# Reworking a nanobody against an Alphaproteobacteria cupin

The target is a cupin from Alphaproteobacteria: MSTKLDKKTSDLAAERKIASHKILLENDEMIVTHWVFKPGEQTGWHLHEMDYMPIQLSEGKLMFEFPDGSTNEIDYVPRTASIIKAPLEHNAINTSNMDVIALEIEFKK

The starting nanobody, numbered sequentially along its chain: QVQLVESGGGLVQAGGSLRLSCAASRRIFDTYDMAWFRQAPGKEREFVAKIRKINGATTYGDSVKGRFTISRDKGKNTVYLQMDSLKPEDTAVYYCAAGRKYSRDNREEYYDYWGQGTQVTVSS

Here is the predicted structure of the unmutated complex.
Amino acid sequence: MSTKLDKKTSDLAAERKIASHKILLENDEMIVTHWVFKPGEQTGWHLHEMDYMPIQLSEGKLMFEFPDGSTNEIDYVPRTASIIKAPLEHNAINTSNMDVIALEIEFKK
Amino acid sequence: QVQLVESGGGLVQAGGSLRLSCAASRRIFDTYDMAWFRQAPGKEREFVAKIRKINGATTYGDSVKGRFTISRDKGKNTVYLQMDSLKPEDTAVYYCAAGRKYSRDNREEYYDYWGQGTQVTVSS
């Protein structure tokens, strides 16, 4: 059951394009990355090993997938910030029909 | 501002061995997972091996599993690729890469820093 579900989820992720991203700043304390998701684009499955702050810069939606098969959809509201604690493994997909734009601040300590 | 430098490429007979080195800046080595990719003429860049920064866990592409070994030396900020039982199909430019955003697949888009590459040629 779980293996088949993981395989189908993996097959869908393999078909999606990866969202554009660029490191804007990196020093001993943090990494700041700018993300642009076109409709249907994803981060890909990844593990956050650092606590981080996503800052929403656009409207739109991201759907988050988690290893247990659960999902969570977030409506983007510009200038919304939050703190997320590591570790966290997920995939994020732009499920809206517009570009989704975010900053991601990762804290090295 | 060269951050990753590969070395150790060359010409080797099929069945032989070769070890590649990737010297990284301290910042890159301390912050990122390190990986090797390769690109044969006319082909897309292919994942070869990855070593996790935090725990040293390794992942390999199916075509090299059992023949190649990735390792690291923290004191020298260097990552190695030991290539054994080499085949003509292993002929490629080998690239060192560093990235943070992958756990399930090893797409090149996850890697933020790249070396300039070192040529490996395996003759039959």
């Amino acid at each position: 059951m779980s293996t088949k579900l993981d395989k189908k989820t993996s097959d869908l992720a393999a078909e999606r394009k990866i969202a554009s991203h660029k490191i804007l700043l990196e020093n001993d304390e943090m990494i700041v990355t700018h993300w642009v998701f076109k409709p249907g684009e994803q981060t890909g499955w990844h593990l956050h090993e650092m606590d981080y702050m996503p800052i929403q810069l656009s409207e739109g939606k991201l759907m988050f997938e988690f290893p247990d098969g659960s999902t969570n959809e977030i409506d983007y509201v510009p200038r919304t910030a939050s703190i997320i604690k590591a570790p966290l493994e997920h995939n994020a997909i732009n499920t809206s029909n517009m570009d989704v734009i975010a900053l991601e601040i990762e804290f090295k300590k | 501002q060269v951050q990753l430098v590969e070395s150790g490429g060359g010409l080797v007979q099929a069945g032989g061995s070769l070890r590649l080195s990737c010297a990284a800046s301290r910042r890159i080595f301390d912050t990122y997972d390190m990986a090797w990719f390769r690109q044969a003429p006319g082909k897309e860049r292919e994942f070869v091996a990855k070593i996790r920064k935090i725990n040293g866990a390794t992942t390999y592409g199916d075509s090299v599993k059992g023949r190649f070994t990735i390792s690291r030396d923290k004191g020298k900020n260097t990552v190695y690729l030991q290539m054994d039982s080499l085949k003509p199909e292993d002929t490629a430019v080998y690239y060192c890469a560093a990235g943070r955003k992958y756990s399930r697949d090893n797409r090149e888009e996850y890697y933020d820093y790249w070396g300039q590459g070192t040529q490996v040629t395996v003759s039959s």

All structures and binding outcomes here are computed predictions, and none has been measured.

## CDR3 around target Ile18 and Ile23

Round 1 puts lysine in place of the nanobody's Arg27 and glutamine in place of its Arg107, and predicted affinity falls. In the starting design, CDR1's Arg27 only grazes target Glu26 and Lys108, while CDR3's Arg107 hydrogen-bonds to the backbone of target Arg16 and lies against Ile18. Glutamine may be too short to do both jobs, but the variant cannot be placed reliably, and either mutation could be responsible.

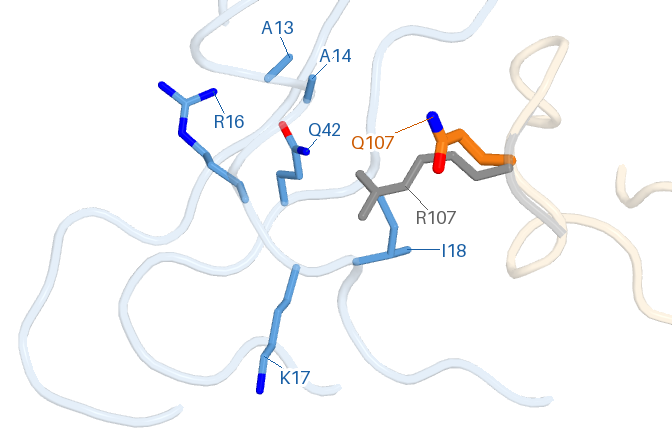
Glutamine in place of Arg107, overlaid on the earlier pose, with the old side chain gray, the new one orange and target residues including Arg16 and Ile18 blue. The close-ups each come from a single predicted structure, whose polar contacts are dashed; the text follows the consensus of the predictions, so the two can differ.

Round 2 tries leucine in place of Tyr102 and lysine in place of Arg107, a pair predicted to be deleterious. Tyr102 has only glancing contact with target Trp45 and His46. Lysine keeps the charge at 107 but lacks arginine's flat, hydrogen-bonding guanidinium group. That could matter beside target Arg16, though the new pose is too uncertain to tell.

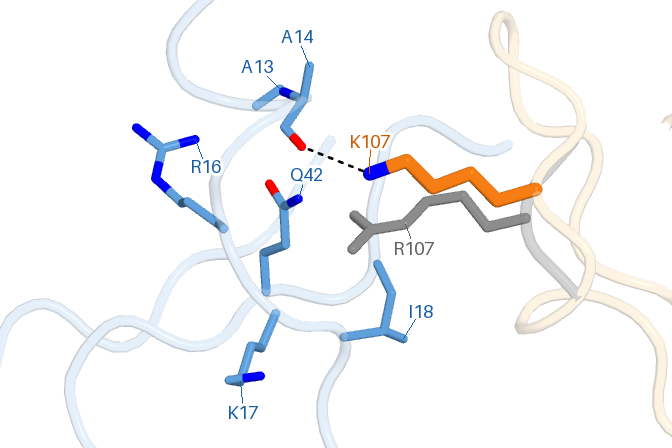
Lysine in place of Arg107, near target Arg16, Lys17 and Ile18.

With glutamine in place of Tyr102 and methionine in place of Tyr113, round 3 gives lower predicted affinity. Tyr113 rests on target Ile23 and hydrogen-bonds to Glu26. Methionine is hydrophobic but has no hydroxyl for that bond. No dependable pose emerges, and the effects of the two mutations cannot be separated.

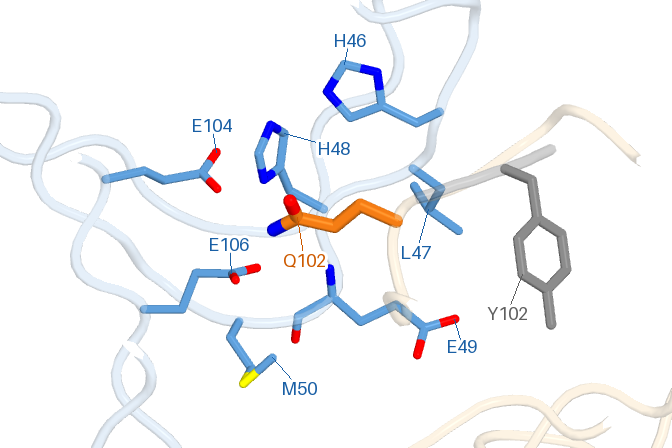
Glutamine in place of Tyr102, overlaid on the earlier pose near target His46, Leu47 and Glu49.

Round 4 has methionine in place of Arg107 and glycine in place of Asp112, and the predicted effect is negative. Methionine cannot donate arginine's hydrogen bond to target Arg16, and glycine removes the side chain that meets target Ile23. Both are plausible costs, although the variant's own contacts are unresolved. The starting design remains the incumbent.

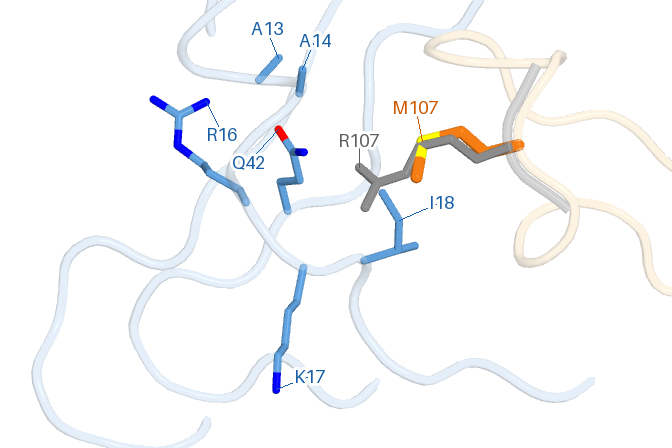
Methionine in place of Arg107, overlaid on the earlier pose beside target Arg16 and Ile18.

## CDR2 and CDR3 at target Leu47 and Glu49

Round 5 introduces arginine in place of Lys53 and serine in place of Lys101, and predicted affinity rises sharply. In CDR2, Lys53 hardly reaches target Glu49, whereas arginine forms a salt bridge with it. In CDR3, Lys101 sits against target Trp35 and His46 and pairs with Glu104 and Glu106. Ser101 gives all that up and makes a backbone-to-backbone hydrogen bond with target Leu47.

Elsewhere, the nanobody's Tyr32 replaces its Arg100 against target Ile31, and Tyr102 settles onto target Gly44. A smaller residue at 101 may let the loop seat more comfortably, even at the price of salt bridges, but the credit belongs to the pair. This variant becomes the incumbent.

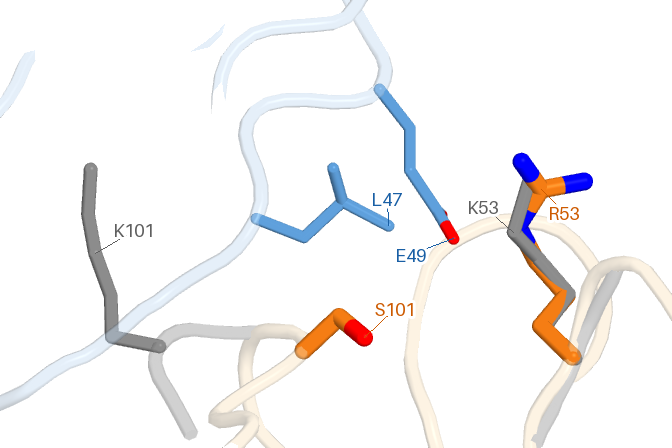
Serine in place of Lys101 and arginine in place of Lys53, with the old binder overlaid on the new pose by target Leu47 and Glu49.

Lysine in place of Arg52, the sole mutation of round 6, is predicted to be beneficial. Arg52 has a salt bridge to target Glu49, while lysine merely brushes Leu47 and Glu49. Neighboring Arg53 may make that bridge dispensable, but the contacts do not explain a gain. Lys52 is carried forward.

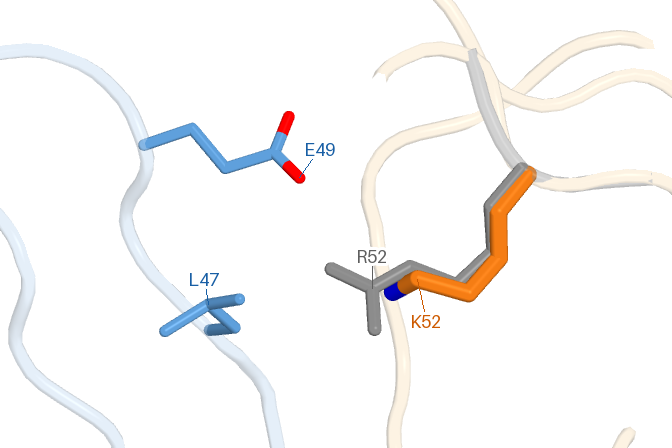
Lysine in place of Arg52, beside target Leu47 and Glu49.

## CDR3 across the target's strands

Round 7 places isoleucine in place of Glu109, and predicted affinity is lower than the incumbent's. Either side chain lies against target Ile18, so the extra hydrophobicity finds no new partner. Meanwhile the nanobody's Asp112 loses its hydrogen bond to target His21, suggesting that the branched residue disturbs this stretch of the loop.

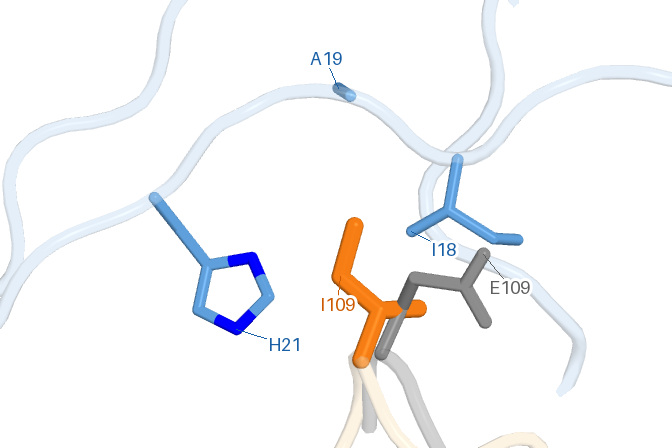
Isoleucine in place of Glu109, with target Ile18, Ala19 and His21.

In round 8, glycine in place of Ser101 and isoleucine in place of Tyr113 make predicted affinity fall steeply. Glycine preserves the backbone bond to target Leu47, but Ile113 keeps neither tyrosine's contact with target Ile23 nor its bond to Glu26. The nanobody's Tyr32 shifts from target Ile31 to Ile23, Tyr102 leaves target Gly44, and Ser103 gains a hydrogen bond to the backbone of target Trp45. Losing Tyr113 looks the likelier cause, though glycine could also loosen the loop.

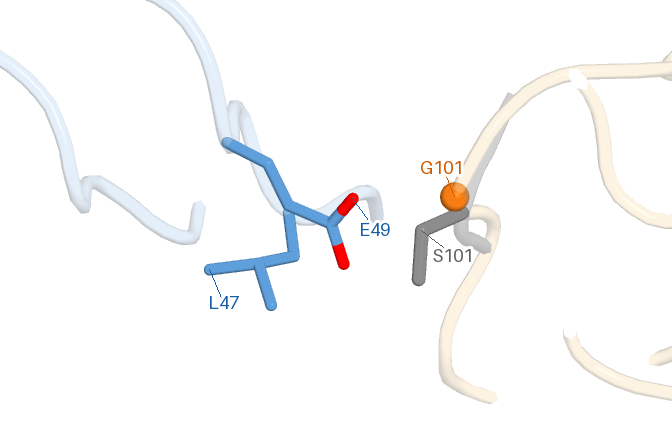
Glycine in place of Ser101, near target Leu47 and Glu49.

Round 9 uses phenylalanine in place of both Arg100 and Ser101, with a strongly negative predicted effect. Arg100 hydrogen-bonds to target Thr33 and forms a salt bridge with Glu106; phenylalanine trades these for nonpolar contact with target Ile31 and Met50. Phe101 loses the backbone bond to target Leu47 and only skims His46. The rings apparently cannot replace the polar interactions, even though the nanobody's Arg27 no longer sits near the like charge of target Lys108.

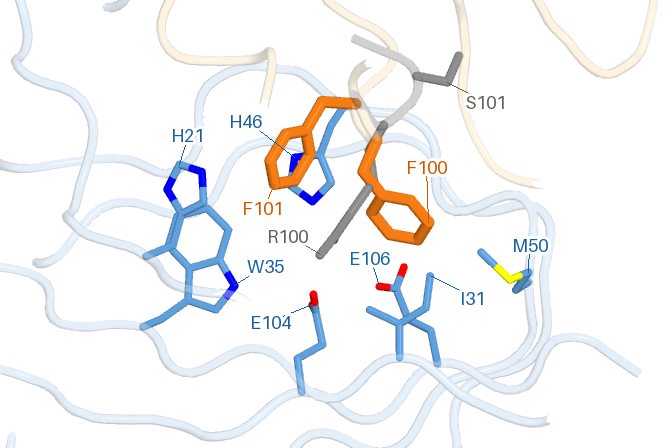
Phenylalanine in place of Arg100 and Ser101, among target residues including Ile31, His46, Met50 and Glu106.

## The CDR2 edge and neighboring loops

Round 10 brings alanine in place of Ile54 and serine in place of Gly99, and predicted affinity rises. Position 54 stays in marginal contact with target Glu49, and CDR3's position 99 has no lasting contact either way. The nanobody's Thr31 loses a hydrogen bond to target Lys108, and Tyr102 comes off target Gly44. These contacts do not account for the gain, which might instead reflect loop shape. Both mutations join the incumbent.

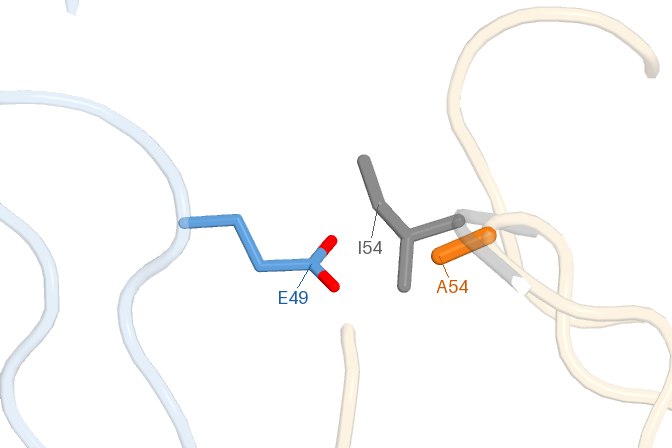
Alanine in place of Ile54, next to target Glu49.

Arginine in place of Tyr32 and glutamate in place of Ala54, in round 11, are predicted to be highly deleterious. Tyr32 leans on target Glu26 and hydrogen-bonds to it. Arginine makes a salt bridge there instead, while the nanobody's Arg27 loses its bond to that residue's backbone. Glu54 brings a negative charge close to target Glu49. Repulsion there, loss of the ring at 32, or both may outweigh the new bridge.

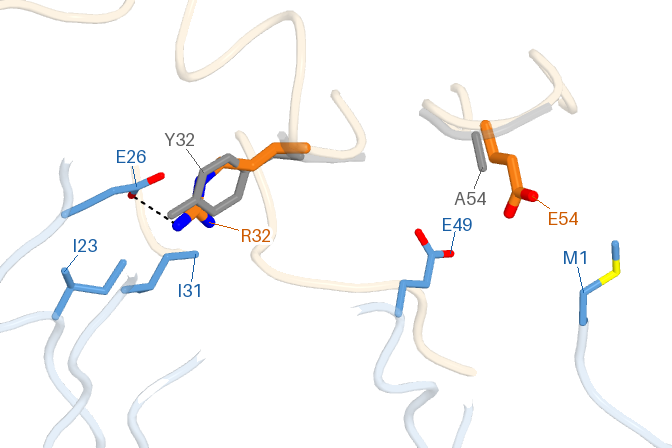
Arginine in place of Tyr32 and glutamate in place of Ala54, with target Ile23, Glu26, Ile31 and Glu49.

Round 12 tests aspartate in place of Asn55, which is predicted to be neutral. Neither residue engages the target steadily from this CDR2 position, which probably explains why the added charge is tolerated. The incumbent keeps Asn55.

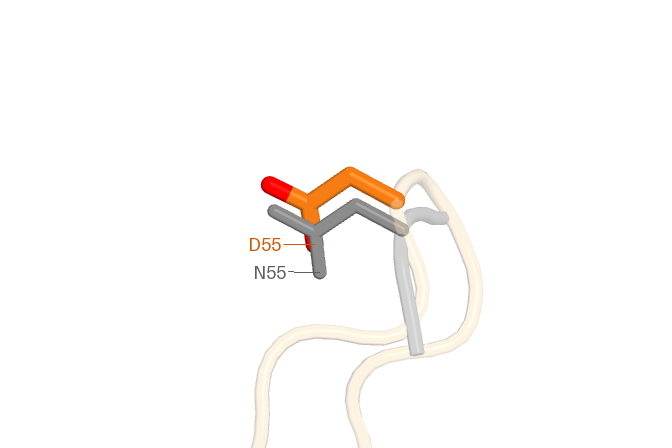
Aspartate in place of Asn55, with no target residue close enough to draw.

Round 13 combines arginine in place of Lys52 with aspartate in place of Asn55, and predicted affinity is essentially unchanged. Neither position holds a target contact before or after, although Arg27 loses its bond to the backbone of target Glu26. Arg52 does not recover its earlier salt bridge, so lysine's advantage in round 6 may depend on the surrounding sequence. The incumbent stands.

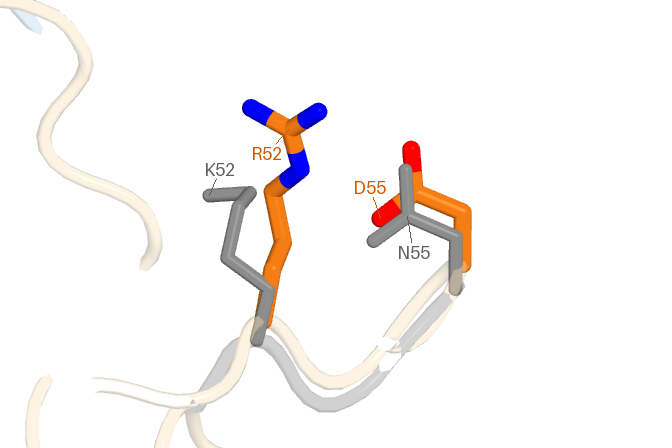
Arginine in place of Lys52 and aspartate in place of Asn55, with no target residue near enough to show.

## CDR3 and CDR1 from target Ile18 to Ile31

For round 14, serine in place of Glu109 and tryptophan in place of Asp112 give much lower predicted affinity. In the incumbent, Glu109 touches target Ile18, and Asp112 hydrogen-bonds to target His21 while resting on Ile23. Serine offers less surface, and tryptophan puts a bulky ring where a small hydrogen-bond acceptor fits. Crowding is a reasonable guess, but there is no trustworthy pose to check it against.

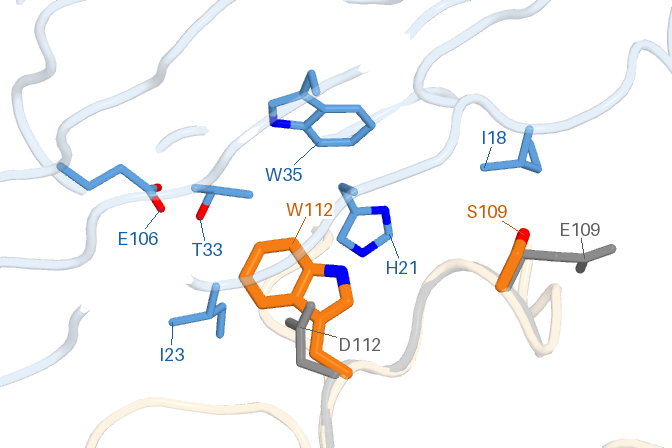
Tryptophan in place of Asp112 and serine in place of Glu109, overlaid on the earlier pose by target Ile18, His21 and Ile23.

Round 15 pairs phenylalanine in place of Tyr32 with aspartate in place of Asn55, and the predicted effect is positive. Without the hydroxyl, residue 32 loses its hydrogen bond to target Glu26, but the ring now nestles among Ile23, Glu26 and Ile31. The nanobody's Tyr113 also loses its bond to target Glu26, while Arg27 gains a salt bridge to that glutamate and contact with target Asp28. Thr31 comes to rest on target Ile31.

Asp55 still makes no steady contact and is neutral alone, so Phe32 probably drives the gain, perhaps because a nonpolar ring suits the flanking isoleucines. Both mutations are kept.

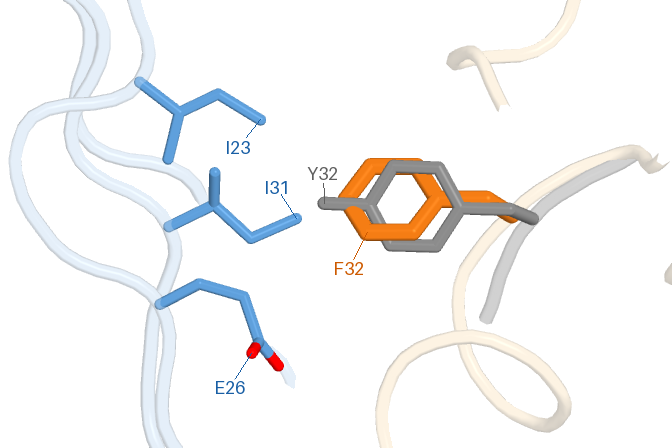
Phenylalanine in place of Tyr32, with target Ile23, Glu26 and Ile31.

## CDR3 at the target's acidic patch

Round 16 sets glycine in place of Arg100 and aspartate in place of Ser103, and predicted affinity falls a long way. The incumbent's Arg100 bonds to target Thr33 and forms salt bridges with Glu104 and Glu106. Ser103 pairs backbone to backbone with target Trp45 and hydrogen-bonds to Glu89. Glycine removes the positive charge, and aspartate would face another acid. Either could be costly, though the variant's placement is too doubtful to confirm it. Neither mutation is kept.

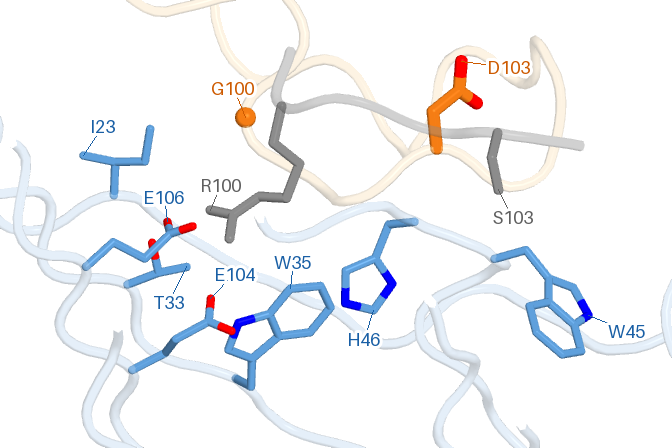
Glycine in place of Arg100 and aspartate in place of Ser103, overlaid on the earlier pose near target Thr33, Trp45, Glu104 and Glu106.

## The interface as a whole

The best design is the round 15 variant, with far higher predicted affinity than the start. It carries Phe32, Lys52, Arg53, Ala54, Asp55, Ser99 and Ser101: QVQLVESGGGLVQAGGSLRLSCAASRRIFDTFDMAWFRQAPGKEREFVAKIKRADGATTYGDSVKGRFTISRDKGKNTVYLQMDSLKPEDTAVYYCAASRSYSRDNREEYYDYWGQGTQVTVSS

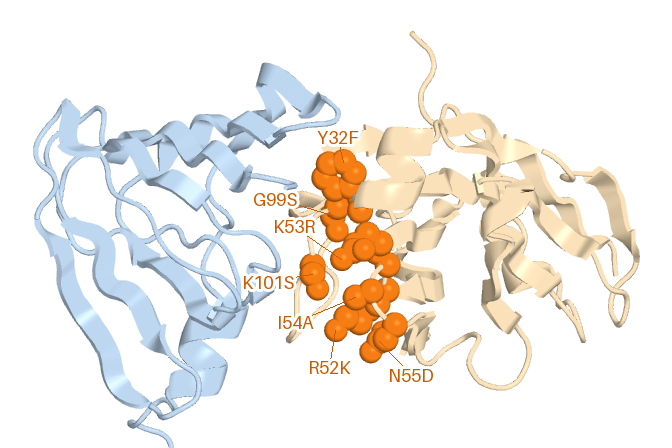
The final complex, with the target pale blue, the nanobody pale orange and side chains that differ from the start as orange spheres.

The predictions favor a binder that meets this cupin's acids with well-placed arginines: Arg100 at target Glu104 and Glu106, Arg104 at Glu89, Arg53 at Glu49, and Arg26 and Arg27 at Asp28 and Glu26, respectively. Small serines at nanobody positions 101 and 103 accompany backbone pairing with target Leu47 and Trp45.

The target's isoleucines call for nonpolar surface. The favored design covers target Ile23 and Ile31 with Phe32, adds Tyr113 on Ile23, and surrounds target Ile18 with Arg107, Glu109 and Tyr110. It also keeps the hydrogen bonds from Arg107 to the backbone of target Arg16 and between Asp112 and target His21. Nanobody position 55 accepts either asparagine or aspartate.

The predictions disfavor isoleucine at 109. On the less direct evidence of paired mutations, they also argue against replacing Arg100, Arg107, Asp112 or Tyr113, putting arginine at 32 or a bulky residue at 101, and placing acids at 54 or 103, where they would face target glutamates.